The target is the oligo-beta-mannoside-specific phosphotransferase enzyme IIA component from Bacillales.

Target sequence: MIDREQELEALYLISMQMILHAGDARNDVMEALKCCEEEEYDRAEKVLEKANKDIVASHKLQTETVQKEAQGEEAIFSLLFAHAQDTLMTVKSEYEIAKRLVRVFRRIDEKIDGKKA

Starting minibinder sequence: MTPEELRRVVNAFVGLVEEARFAARMNPDLPLDPIDERHLGEMERLIERMRAELDEPELDPLAVLRLGDRYGAAAKALKRNRQRQAAAAQ

Backbone model:
Amino acid sequence: MIDREQELEALYLISMQMILHAGDARNDVMEALKCCEEEEYDRAEKVLEKANKDIVASHKLQTETVQKEAQGEEAIFSLLFAHAQDTLMTVKSEYEIAKRLVRVFRRIDEKIDGKKA
Amino acid sequence: MTPEELRRVVNAFVGLVEEARFAARMNPDLPLDPIDERHLGEMERLIERMRAELDEPELDPLAVLRLGDRYGAAAKALKRNRQRQAAAAQ
Repeated sequence: MIDREQELEALYLISMQMILHAGDARNDVMEALKCCEEEEYDRAEKVLEKANKDIVASHKLQTETVQKEAQGEEAIFSLLFAHAQDTLMTVKSEYEIAKRLVRVFRRIDEKIDGKKA
Repeated sequence: MTPEELRRVVNAFVGLVEEARFAARMNPDLPLDPIDERHLGEMERLIERMRAELDEPELDPLAVLRLGDRYGAAAKALKRNRQRQAAAAQ
């Protein structure tokens, strides 16, 4: 039997890893929007693909942790894990919005260029 | 997790505090109240304590993890109070 302190340490470590991945994704989301300022929409989409990989990695950690706790006894609770979940959901929302903004900016820019040509 | 990766996590905690303060400044209909300031202050103190632990010659990972859990508690309390304020403003 793994003692309770070891289980809490594992949960804290996973929570920190979730925050790391979510933070990296957030940085990439902001970089994608900066790419739009330079009209580099293909690069923006590539950076968003990178952000998505970090979101997926963070979400995998969350899902595996929730499934393992649901199969065990009473779930061990950590406020850091709850915070990590909230952070991930926020970054995922920012990612989805940014993805749509890149598409909208590209279409507007194409119409402006077509009007000038 | 490397000490550099842990420092990046702590920097993300700083960013969250800074973002919360900026958002409130830009929204005069929902300013930080004293309860918000208390929770943000606790989050800031916990960041400094986590940085101090990371700078120790003999890193104690459990001390950093416990401080992170306390940061999470304060962040959750802040979120609850911001939600209460938003509901009351309607």

Every verdict on binding comes from a prediction, and the structures too are computed, not measured.

## Design 1: M1V, G72A

The binder's N-terminal M1 rests on target M16 and Q17, while G72 in helix 3 only grazes target L79, L80 and H83. Together, the changes are predicted to strengthen binding. V1 keeps only M16, and A72 settles against L79 and H83. The added methyl may improve packing, but neither change is isolated. This design becomes the incumbent.

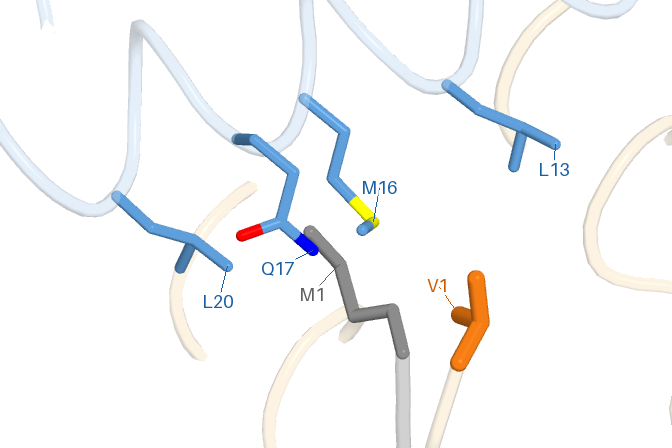
M1V beside target L13, M16, Q17 and L20, with the old side chain gray, the new one orange and target residues blue. In every panel, a dashed line is a polar contact in that particular model; the text goes by what most predictions agree on, which may be fewer bonds.

## Design 2: E19R

Binder E19, in helix 1, has no steady partner on the target. With arginine, predicted affinity increases, and the change is kept. R19 lies near target R26, another positive charge, so the contacts do not explain the gain.

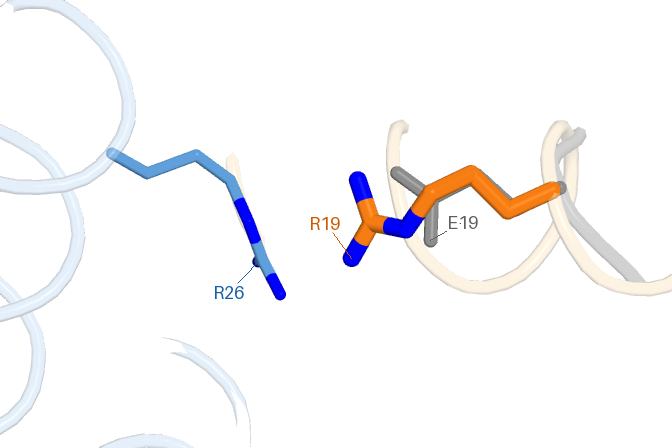
E19R beside target R26.

## Design 3: D69A

In binder helix 3, D69 lies against target Y12 and L80 and hydrogen-bonds to S78 and the backbone of L79 and L80. Alanine is predicted to destabilize the complex greatly, and the incumbent stays. The variant has no reliable placement, suggesting that this version of the binder depends on those polar contacts.

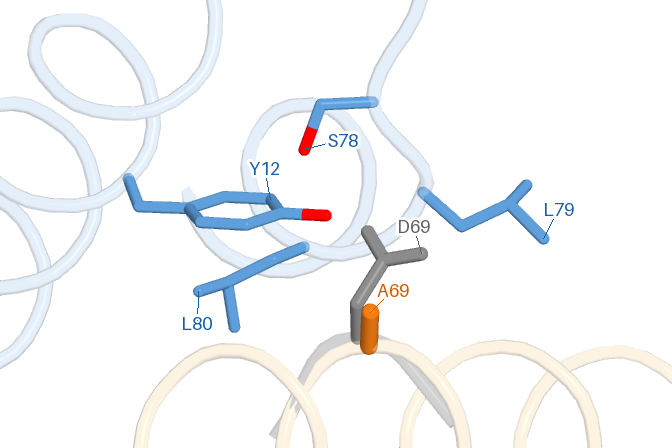
D69A laid onto the incumbent's pose, with target Y12, S78, L79 and L80.

## Design 4: L62P

Binder L62, early in helix 3, touches target E9 and L13. The proline design comes out far behind in the prediction and is dropped. P62 only brushes E9, and the binder's L65 and R66 lose packing against target L80 and Y12, respectively. Proline offers less surface and may distort the start of the helix.

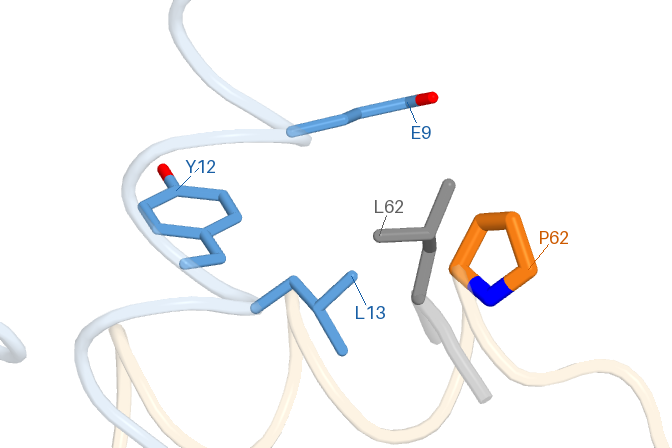
L62P with target E9, Y12 and L13.

## Design 5: E5W, D69M

Binder E5, in helix 1, leans on target L20, while D69 meets target Y12 and hydrogen-bonds to the S78 to L80 stretch. Predicted affinity decreases sharply, so neither change is kept. No dependable binding mode emerges. Methionine cannot reproduce aspartate's hydrogen bonds, but the bulky tryptophan could also be responsible.

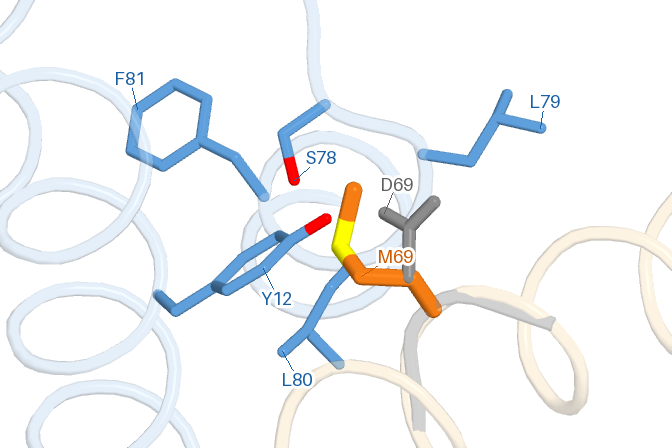
D69M superimposed on the incumbent's pose, near target Y12 and S78 through F81.

## Design 6: L16D

Binder L16, in helix 1, scarcely reaches target H83. Aspartate is predicted to stabilize the complex and joins the incumbent. D16 hydrogen-bonds to H83, binder Y71 now touches the same histidine, and binder K79 forms a salt bridge with target D86. A polar partner probably suits the imidazole ring better than a glancing leucine.

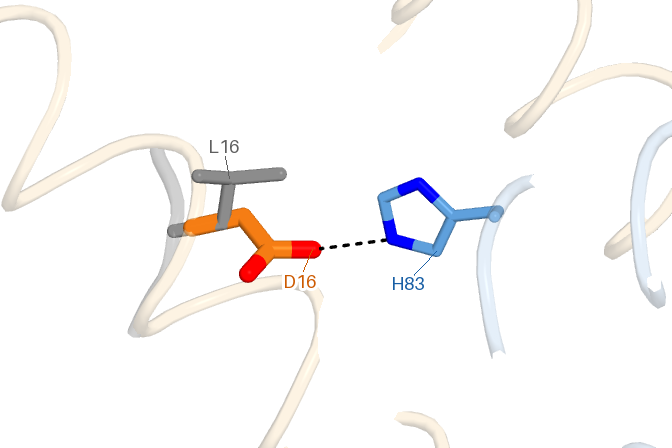
L16D next to target H83.

## Design 7: D16A

This change removes the binder carboxylate that hydrogen-bonds to target H83. The design is predicted to bind worse, so D16 stays. A16 makes no lasting contact, which suggests that aspartate contributes through its hydrogen bond and that simply removing leucine's bulk is not enough.

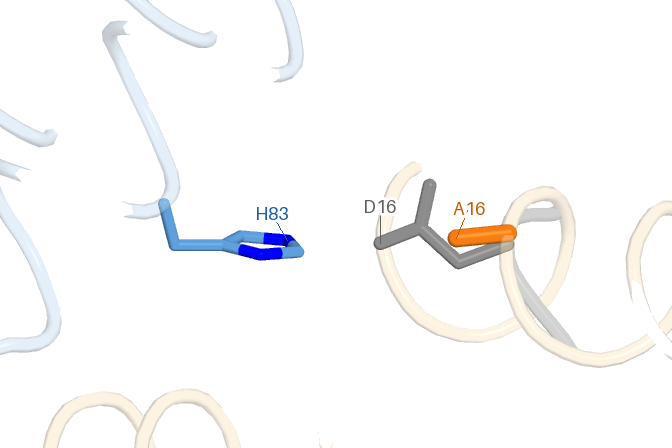
D16A next to target H83.

## Design 8: L65K, A75Y

In binder helix 3, L65 nestles among target Y12, L13, M16 and L80, and A75 skims target H83. The pair is predicted to weaken binding greatly and is set aside. K65 retains only Y12, Y75 meets H83, and binder R66 loses its contacts with target E9 and Y12. A charge in a hydrophobic patch is a plausible cause, though the tyrosine's share is unknown.

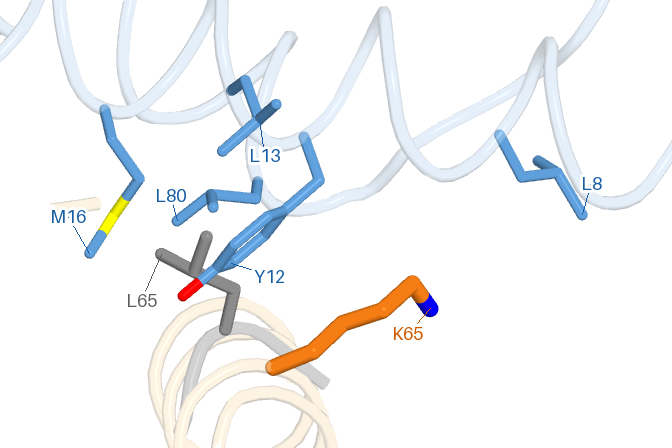
L65K among target L8, Y12, L13, M16 and L80.

## Design 9: V9W

Binder V9, in helix 1, fits against target M16, I19 and L20. Tryptophan brings a large decrease in predicted affinity, and valine stays. W9 keeps those partners and adds target L80, but binder L65 loses L80 and binder F13 loses target H83. The large ring probably crowds its neighbours.

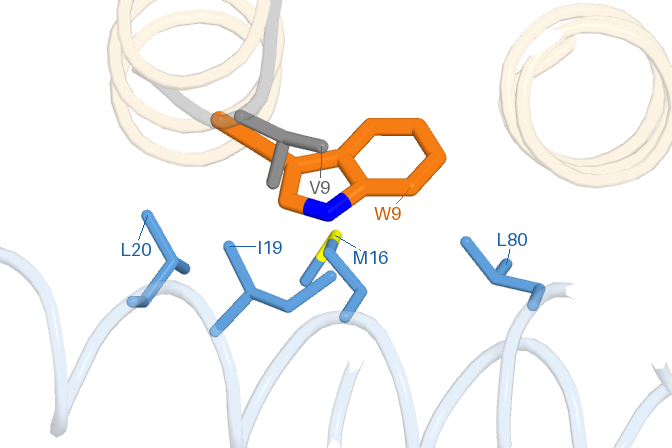
V9W with target M16, I19, L20 and L80.

## Design 10: F13T

From binder helix 1, F13 spans target I19 and H83. With threonine the design is predicted to bind far worse, leaving the incumbent in place. The binder cannot be positioned with confidence. A short, polar side chain probably cannot fill the space that the aromatic ring occupies.

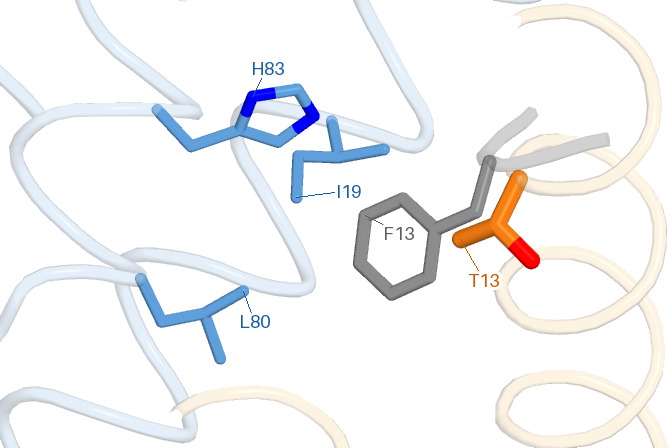
F13T with target I19, L80 and H83.

## Design 11: D69N

Binder D69 touches target Y12 and L80 and hydrogen-bonds to S78 and the adjoining backbone. Predicted affinity is essentially unchanged with asparagine, and the incumbent keeps aspartate. N69 makes the same contacts, so the negative charge appears dispensable.

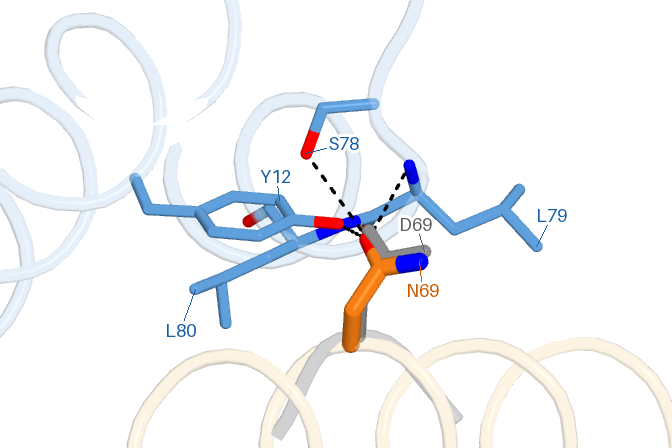
D69N with target Y12, S78, L79 and L80.

## Design 12: V1M, A72G

These changes restore the binder's starting residues at both positions. V1 touches target M16, and A72 sits against target L79 and H83. The design comes out ahead in the prediction and becomes the incumbent.

M1 now stretches across target L13, M16, Q17 and L20. G72 makes little contact, but binder A73 picks up L79, and binder D69 gains a hydrogen bond to target Y12. Methionine's wider reach may outweigh the lost methyl, although the two effects are not separated. Design 1 favors the opposite swap, so the preference may depend on the background, which now includes D16 and R19.

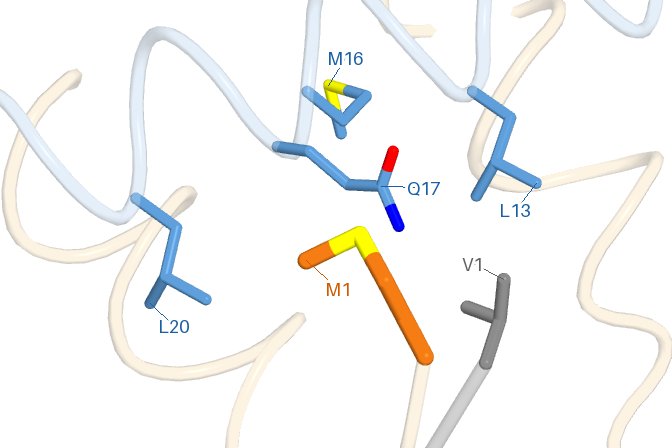
V1M beside target L13, M16, Q17 and L20.

## Design 13: N11G, K76M

Binder N11, in helix 1, has no consistent target contact. K76, in helix 3, lies along target L79 and A82 and forms a salt bridge with D86. The prediction is about level, and neither change is adopted. M76 keeps L79 and A82 and adds H83, so extra packing may offset the lost salt bridge. G11 has no steady partner either.

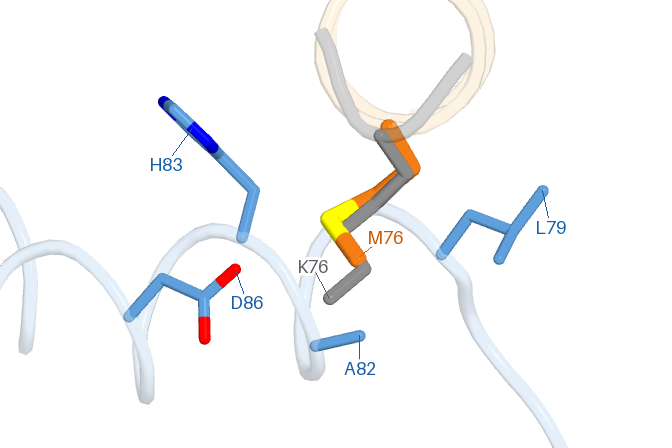
K76M with target L79, A82, H83 and D86.

## Design 14: L62H

In the incumbent, binder L62 touches only target E9. Histidine is predicted to bind about equally well, so leucine remains. H62 still rests on E9 and also hydrogen-bonds to it, while binder R66 loses its salt bridge to target E5. The gain and loss may cancel.

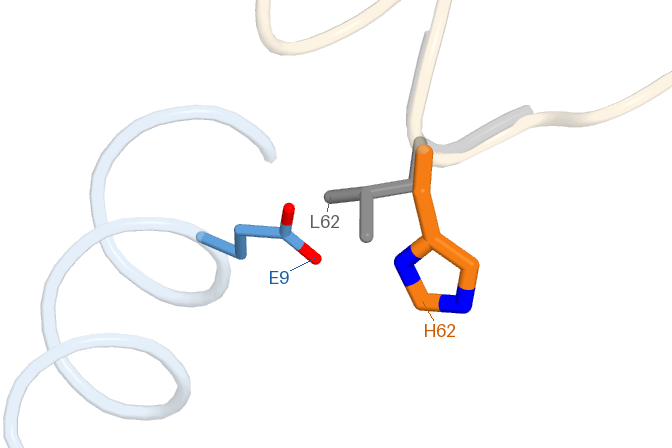
L62H beside target E9.

## Design 15: D69A

Binder D69 now hydrogen-bonds to target Y12, S78 and the L80 backbone. This time alanine leaves predicted affinity about the same, and the incumbent is retained. A69 touches only Y12, and binder K76 gains target H83. In contrast to design 3, binder M1 and D16 are present and may provide enough support to make those hydrogen bonds optional.

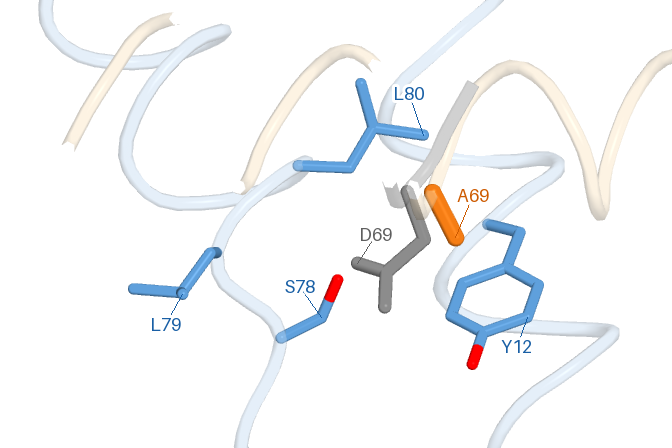
D69A with target Y12, S78, L79 and L80.

## Design 16: V9R

Binder V9 occupies the hydrophobic patch of target M16, I19 and L20. Arginine is predicted to destabilize the complex severely and is discarded. The model finds no convincing arrangement, probably because a long, charged side chain suits neither the size nor the chemistry of this site.

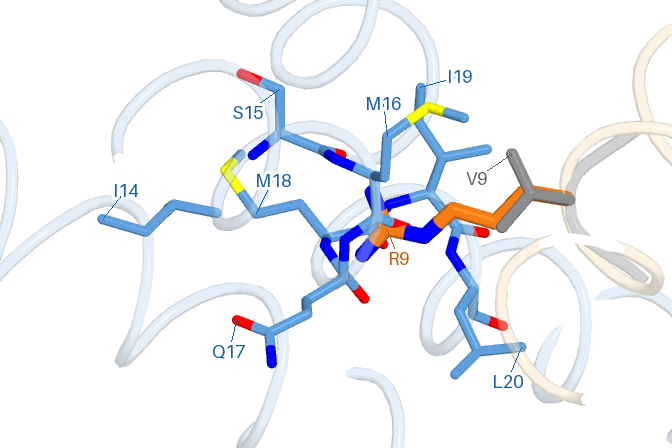
V9R laid onto the incumbent's pose, along target I14 through L20.

## Design 17: E5V, D69W

Binder E5 contacts target L20, and D69 sits among target Y12, S78 and L80. This pair falls far behind the incumbent in the prediction and is not kept. Its binding geometry is uncertain. Tryptophan may be too large for position 69, but a cost from E5V cannot be excluded.

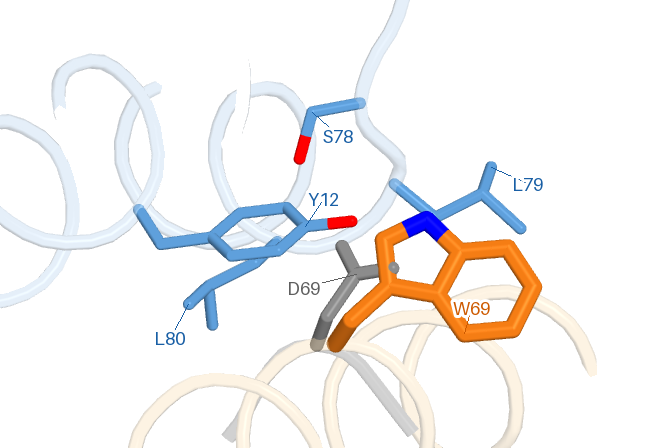
D69W with target Y12, S78, L79 and L80.

## Design 18: V9Y

Tyrosine replaces the binder valine seated on target M16, I19 and L20. Predicted affinity decreases, and the incumbent stands. Y9 trades L20 for target L80, and binder M1 loses target L13, Q17 and L20. As with tryptophan, the added bulk seems to disturb nearby packing.

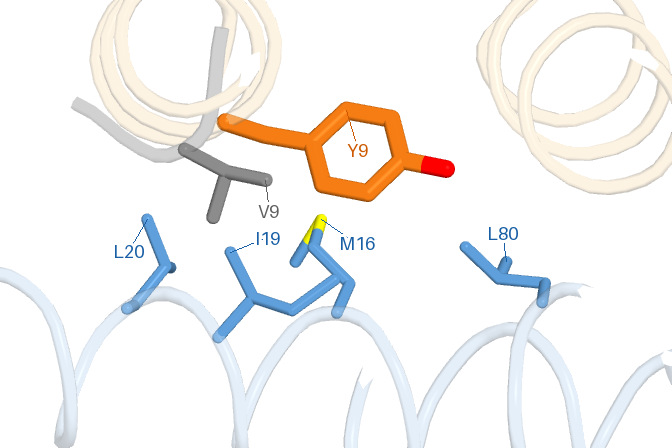
V9Y with target M16, I19, L20 and L80.

## Overall best

Design 12 is the best of the series and is predicted to bind far better than the start. Its only net changes are L16D and E19R.

Final sequence: MTPEELRRVVNAFVGDVERARFAARMNPDLPLDPIDERHLGEMERLIERMRAELDEPELDPLAVLRLGDRYGAAAKALKRNRQRQAAAAQ

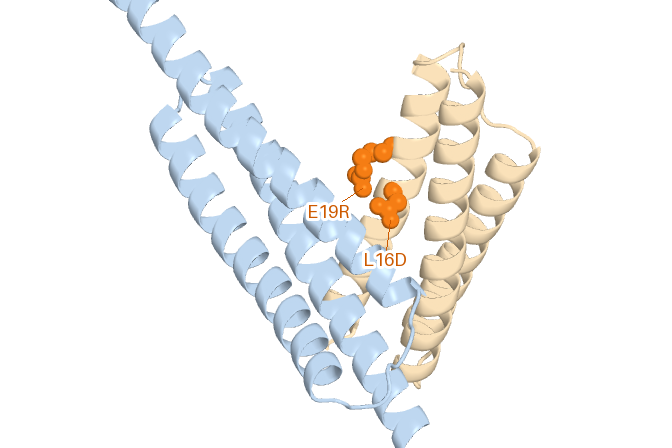
The final complex, with the target pale blue, the binder pale orange and the side chains that differ from the start as orange spheres.

## What the target wants

The predictions favor a binder whose helices 1 and 3 cover the target's hydrophobic surface at Y12, L13, M16, I19 and L20. That means a compact nonpolar side chain at binder position 9 and a large one, such as phenylalanine, at 13. Leucine at 65 and, in the final background, methionine at 1 also appear useful, though that evidence comes from paired changes.

Around this core, the predictions favor aspartate at binder position 16, hydrogen-bonded to target H83, and arginine over glutamate at 19, for unclear reasons. At binder position 69, aspartate or asparagine suits target S78 and the adjoining backbone, while alanine is tolerated only in the later background. Position 62 accepts histidine, and 76 accepts methionine, at least alongside N11G.

The changes to avoid, by prediction, are bulky or charged residues at binder position 9, threonine at 13 and proline at 62. Lysine at 65 and large side chains at 69 are also suspect, although neither is tested alone.